# Minibinder variants against a putative Maribacter deaminase

## Starting design

The starting design is a 76-residue helical minibinder that rests mainly through helices 2 and 4 on a putative cytosine/adenosine deaminase from Maribacter sp. All structures described here are models, and every effect on binding is a prediction drawn from them, not a measurement.

Target sequence: MQSAQNNLNMVNHDFYMAKCIQLAEEAKQNGNTPVGALIVSKDEILGIGRENTRSKKDITRHAEIEAIQNALKKVKSLKGAILYTTHEPCVMCSYVIRHYEIGTVVFGLRSKYIGGKSSEFNLLETENIPIWSQPPSFIEGVLVKECQQLSINN

Starting binder: NDDADEFERLLREYSDSISAEQLDHLRGFFVFLRRHPGSDRPPRRFRRLPASARRESARQIYRQAARALEVLRRQQ

On binder helix 2, Phe29, Phe32 and Leu33 cover a hydrophobic target patch that includes Met92, Tyr95 and Val96. Helix 4 runs from target Ile131 to Glu120 and Phe121, while Phe46 of helix 3 lies against target Ile131 and Trp132. Mutations are always in the binder. Each variant is built on and compared with the reference, the best design up to that point.

## Contacts near target Ile131 and Phe121

Leu33Tyr + Leu49Ala + Ser57Trp ranks lower than the starting design. In the reference, Leu33 meets target Tyr95, loop residue Leu49 touches target Ile131, and Ser57 on helix 4 hydrogen-bonds to the Ile131 backbone. The variant has no reliable pose, so crowding by the new rings and loss of leucine packing are only possible explanations.

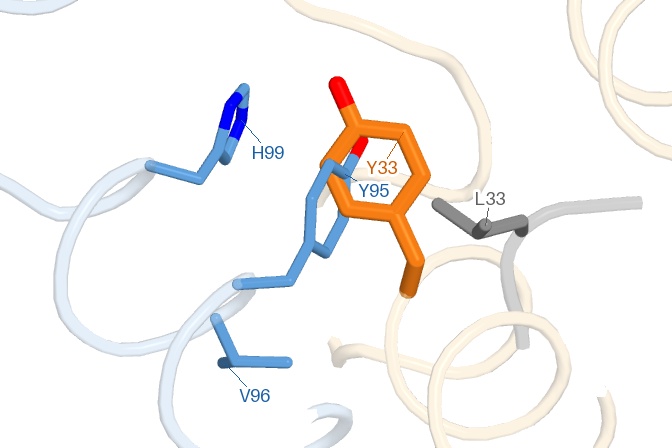
Leu33Tyr, overlaid on the earlier pose near target Tyr95, Val96 and His99, with the old side chain gray, the new one orange and target residues blue. Each close-up shows one of several predicted models, with close polar atoms joined by dashes; the description keeps to bonds found in a majority of the models.

Arg45Ser leaves computed binding about the same. The helix 3 arginine only grazes target Trp132 and Ser133, and serine makes no consistent contact, so there is probably little to lose. Binder Gln22 also leaves target Ile114. The reference stays.

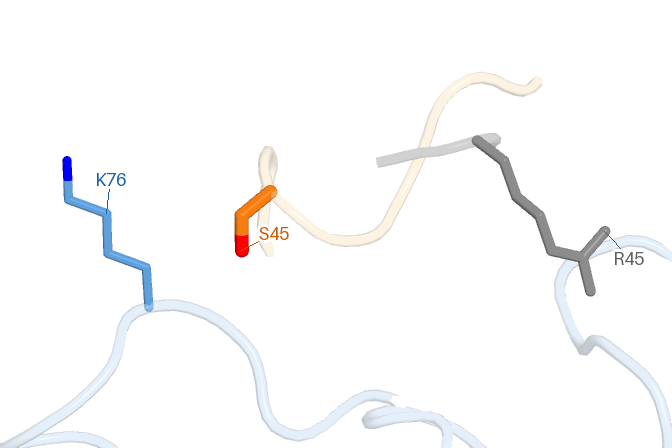
Arg45Ser and target Lys76, with the old binder overlaid on the new pose.

Ala68Lys is computed to be unfavorable. The helix 4 alanine sits against target Glu120 and Phe121, and the lysine variant cannot be placed with confidence. Despite the nearby glutamate, a long charged side chain may be hard to accommodate beside the aromatic ring.

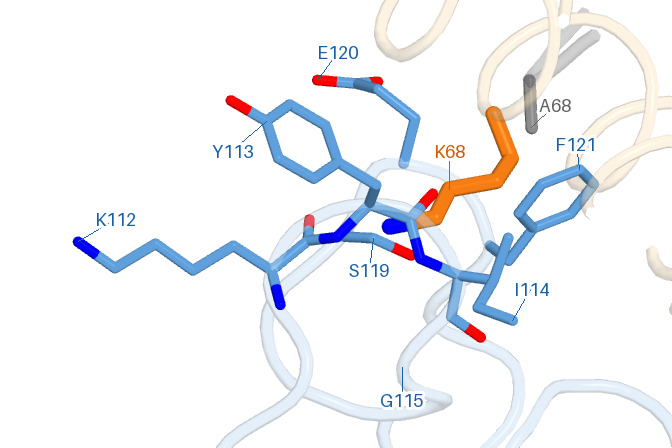
Ala68Lys, overlaid on the earlier pose near target Ile114, Glu120 and Phe121.

With Arg54Ile, the ranking is essentially unchanged, and the reference is retained. Either side chain at this helix 4 position merely brushes target Ile131. Elsewhere, binder Ile61 gains target Leu123 and binder Phe46 loses target Trp132, changes that may offset each other.

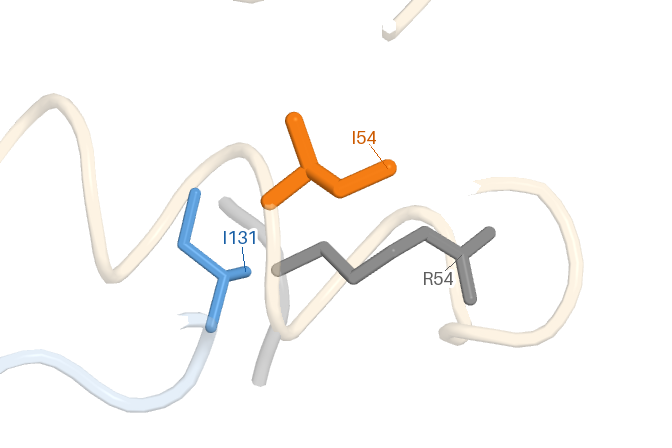
Arg54Ile beside target Ile131.

## The hydrophobic face and its rim

Leu33Gln + Phe46Tyr + Leu49Lys gives a predicted loss. Nonpolar side chains that cover target Tyr95, Ile131 and Trp132 all become more polar, which could weaken their packing. No dependable pose is available to test that reading.

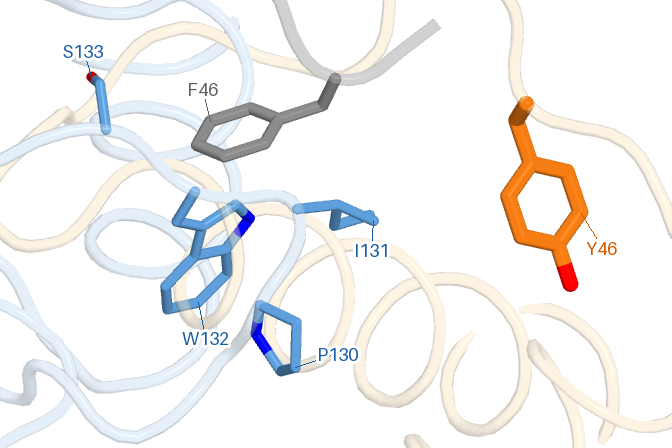
Phe46Tyr, overlaid on the earlier pose near target Ile131 and Trp132.

Computed binding goes down with Phe29Glu + Arg67Ile + Ala68Tyr. The mutations put a charge where Phe29 covers target Val91, Met92 and Leu123, remove the Arg67 salt bridge to target Glu120, and add bulk beside target Phe121. Any of these could be costly, and the new pose is too uncertain to distinguish them.

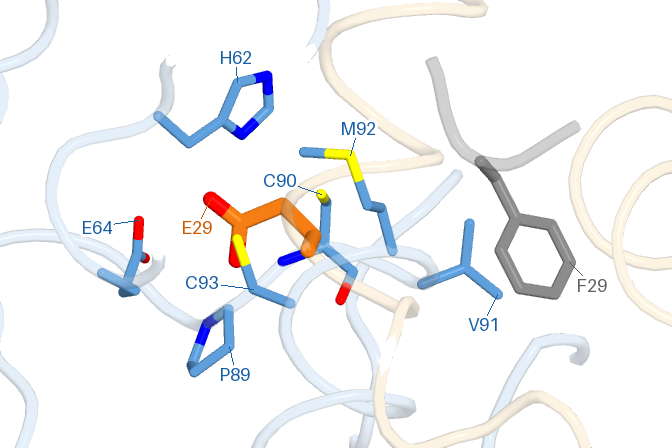
Phe29Glu, overlaid on the earlier pose near target Cys90, Val91 and Met92.

Gln22Arg + Arg41Tyr + Ser57Pro is predicted to bind worse. Gln22 on helix 2 originally contacts target Ile114, and loop residue Arg41 skims target His99. Proline cannot donate the hydrogen bond that serine offers target Ile131 and may distort helix 4, although this remains conjecture without a settled pose.

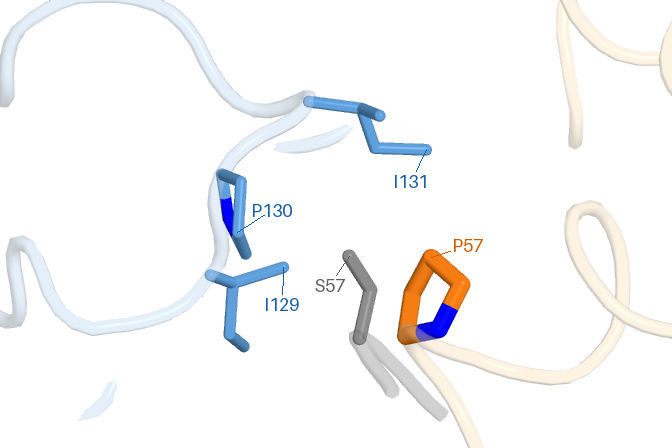
Ser57Pro near target Ile129, Pro130 and Ile131.

Phe46Gln + Ile61Leu + Ala68Ile ranks far higher and becomes the reference. Position 46 trades packing on target Ile131 and Trp132 for hydrogen bonding to target His99, including its backbone. Leu61 on helix 4 keeps the isoleucine's target partners, Tyr95, Ile129 and Trp132, while Ile68 retains target Phe121 and exchanges Glu120 for Ile114.

A polar anchor and fuller hydrophobic packing plausibly contribute, but the mutations are not separated here. The predicted gain comes despite binder Leu26 leaving target Phe121 and binder Arg35 losing its polar links to target Asp58 and Thr60.

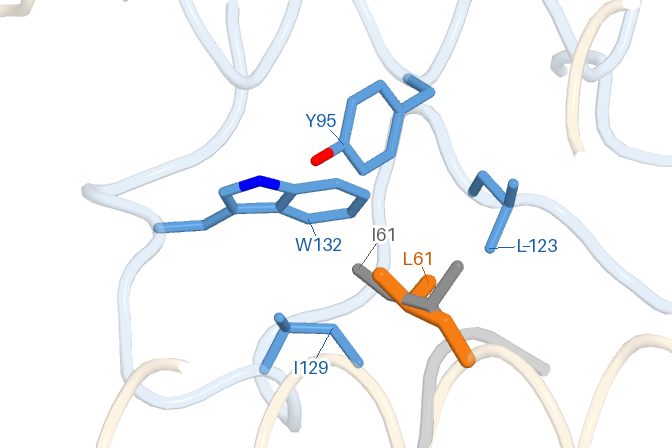
Ile61Leu among target Tyr95, Leu123, Ile129 and Trp132.

## Helix 2 and the surface around target His99 and Ile131

His25Phe + Arg27Tyr + Ser57Gln produces a large predicted loss. In the current reference, helix 2 places His25 against target His62, Cys90 and Tyr113, and Arg27 against target Ile59. The new rings may fit poorly, or glutamine may be too long for the serine's bond to target Ile131. The variant's placement is unresolved.

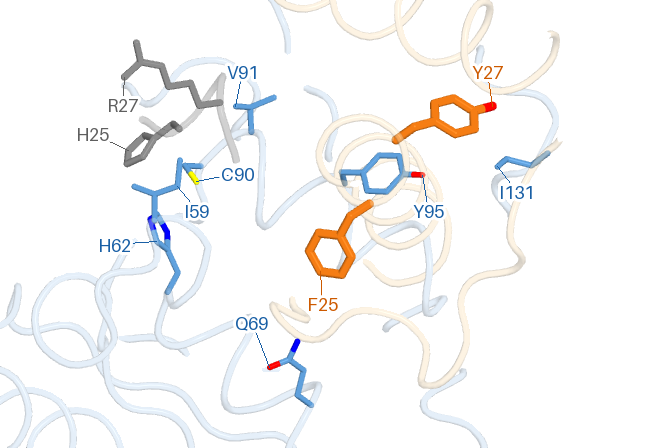
His25Phe and Arg27Tyr, overlaid on the earlier pose, with target Ile59, His62 and Cys90 among the residues drawn.

Gln46His ranks far lower. Histidine packs on target Ile131 but gives up the hydrogen bonding to target His99, and binder His25 loses target Tyr113. This single mutation suggests that the flexible glutamine amide reaches polar partners that a rigid ring does not.

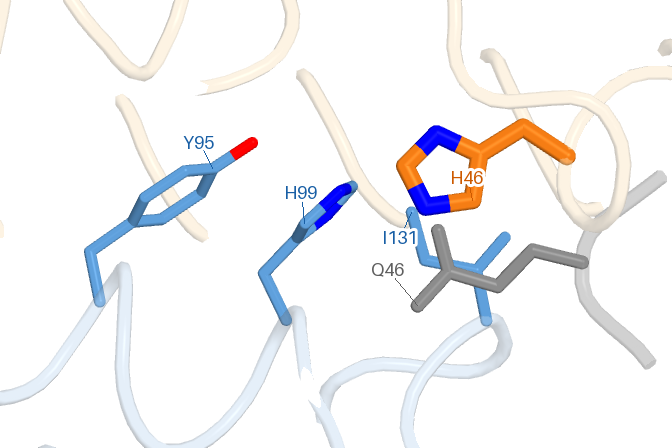
Gln46His with target Tyr95, His99 and Ile131.

His25Val is predicted to bind better and is carried forward. Valine keeps the contact with target Cys90, releases His62 and Tyr113, and picks up Ile114. A compact nonpolar side chain appears to suit this spot better than the polar imidazole.

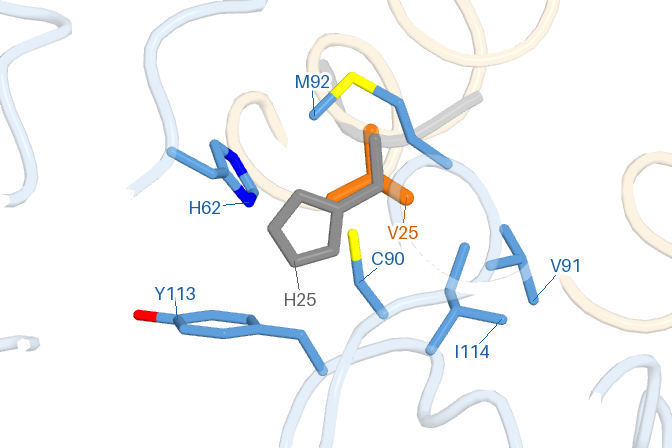
His25Val near target His62, Cys90, Tyr113 and Ile114.

Under Arg27Tyr + Pro43Thr + Ser57Leu, computed binding goes down sharply. Tyr27 has only a marginal hold on target Ile59, and Thr43 loosens the loop's contact with target His99 and Glu101. Leu57 spreads over target Tyr95, Ile129, Ile131 and Trp132 but forfeits the backbone hydrogen bond. Helix 2 contacts also rearrange, gaining target Phe121 while binder Val25 leaves target Cys90. The added packing apparently fails to offset the losses.

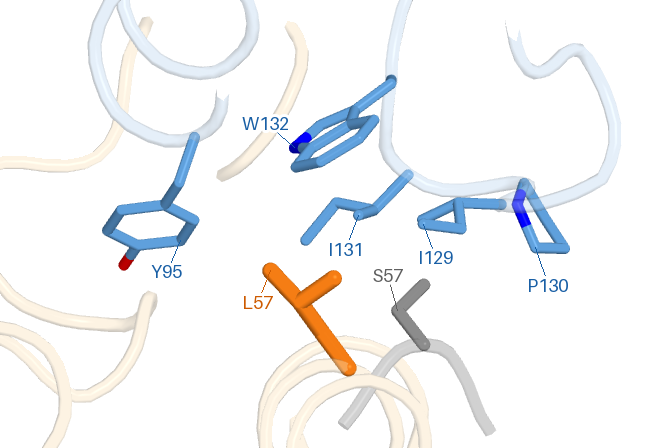
Ser57Leu among target Tyr95, Ile129, Ile131 and Trp132.

## The binder's loop and flanking helices

His36Asn + Ala58Phe + Gln60Leu yields a predicted gain and replaces the reference. On helix 4, Phe58 reaches target Ile131 where alanine had no regular partner, and Leu60 settles on target Ile129, which glutamine only skirted. In the loop, Asn36 gives up the histidine's contact with target His99, and elsewhere binder Glu21 leaves target Tyr113. Better coverage of the isoleucines is a likely explanation, though no mutation is tested alone.

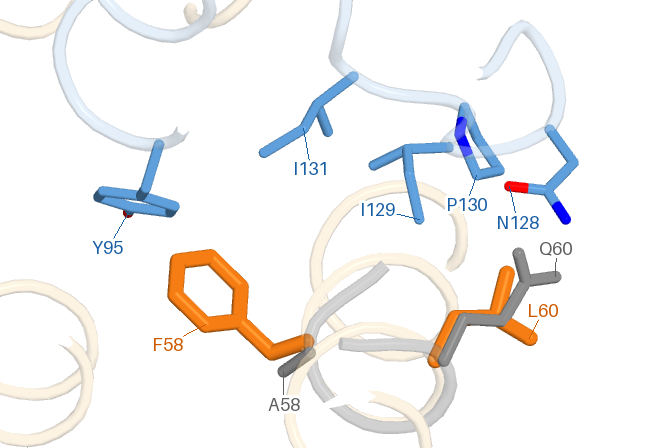
Gln60Leu and Ala58Phe beside target Asn128, Ile129, Pro130 and Ile131.

Asp24Gln + Arg27Leu + Arg45Met ranks lower. Both helix 2 positions still touch target Ile59. In this reference, however, Arg45 hydrogen-bonds to the backbone of target Ile131 and Trp132 and rests on Ser133, whereas methionine only brushes target Glu101. Those bonds are absent from the starting design, which could explain why Arg45Ser made little difference there.

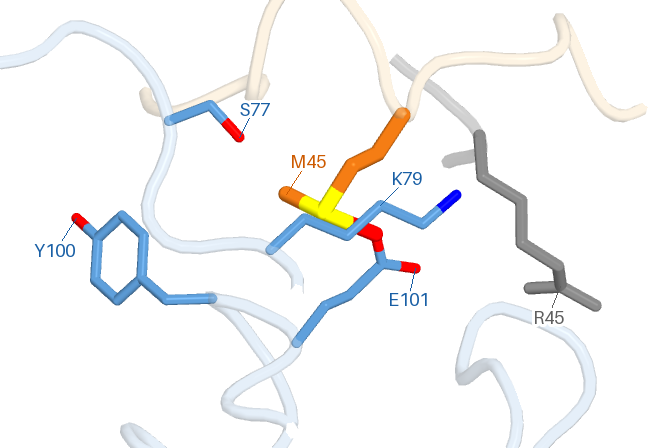
Arg45Met near target Lys79, Tyr100 and Glu101, with the old binder overlaid on the new pose.

Glu21Thr + Phe32Asn + Pro43Lys is computed to be strongly unfavorable. Thr21 gains a contact with target Tyr113, but Asn32 keeps only Tyr95 from the target patch that phenylalanine covers, losing Thr60, Ile65, Met92 and Val96. Lys43 sits loosely near target His99, and binder Gln46 loses its bond to that residue's backbone. Uncovering the hydrophobic patch probably contributes, although the loop change may matter too.

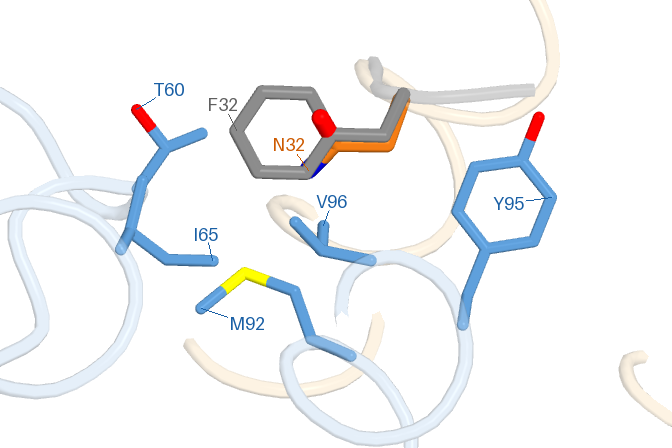
Phe32Asn with target Thr60, Ile65, Met92, Tyr95 and Val96.

Gln75Arg ranks about level with the reference and is not adopted. Near the end of helix 4, arginine forms a salt bridge to target Glu120 where glutamine had no lasting contact. Such a peripheral ion pair may be worth little in water. Binder Arg41 also approaches the like-charged target Lys76, and binder Arg54 leaves target Ile131.

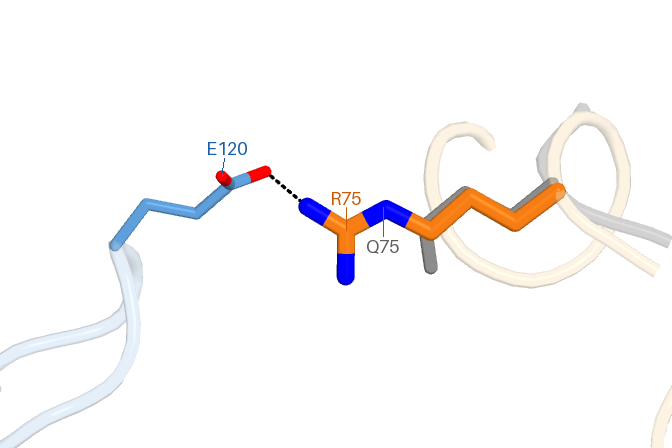
Gln75Arg beside target Glu120.

## Final design and interface preferences

The best design is His25Val + His36Asn + Phe46Gln + Ala58Phe + Gln60Leu + Ile61Leu + Ala68Ile. It ranks far higher than the start, and its interface is modeled with confidence.

Final binder: NDDADEFERLLREYSDSISAEQLDVLRGFFVFLRRNPGSDRPPRRQRRLPASARRESFRLLYRQAARILEVLRRQQ

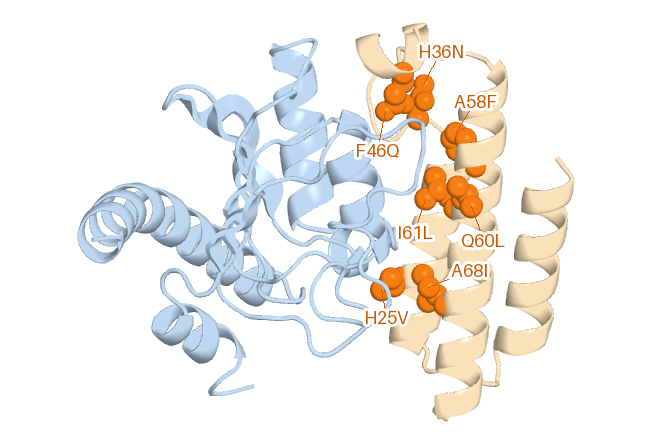
The final complex, with the target pale blue, the binder pale orange and side chains that differ from the start shown as orange spheres.

The predictions favor a broad hydrophobic face. Binder Phe29, Phe32 and Leu33 cover the target patch around Met92 and Tyr95, while Phe58, Leu60 and Leu61 cover target Ile129, Ile131 and Trp132. Aliphatic side chains, Val25 and Ile68, suit the region spanning target Cys90, Ile114 and Phe121.

Around this face, the models favor hydrogen bonds to the target backbone: binder Gln46 to His99, Ser57 to Ile131, and Arg45 to Ile131 and Trp132. In the binder loop, Pro43 rests on target His99, and the backbone of Pro37 and Gly38 bonds to target Gln69 and Tyr100.

Single mutations argue against lysine at binder position 68 and histidine at 46, and favor valine over histidine at 25. Combined mutations caution, less conclusively, against polar residues at 29, 32 or 33 and against replacing Pro43 or Ser57. An extra salt bridge at the edge brings no clear predicted benefit.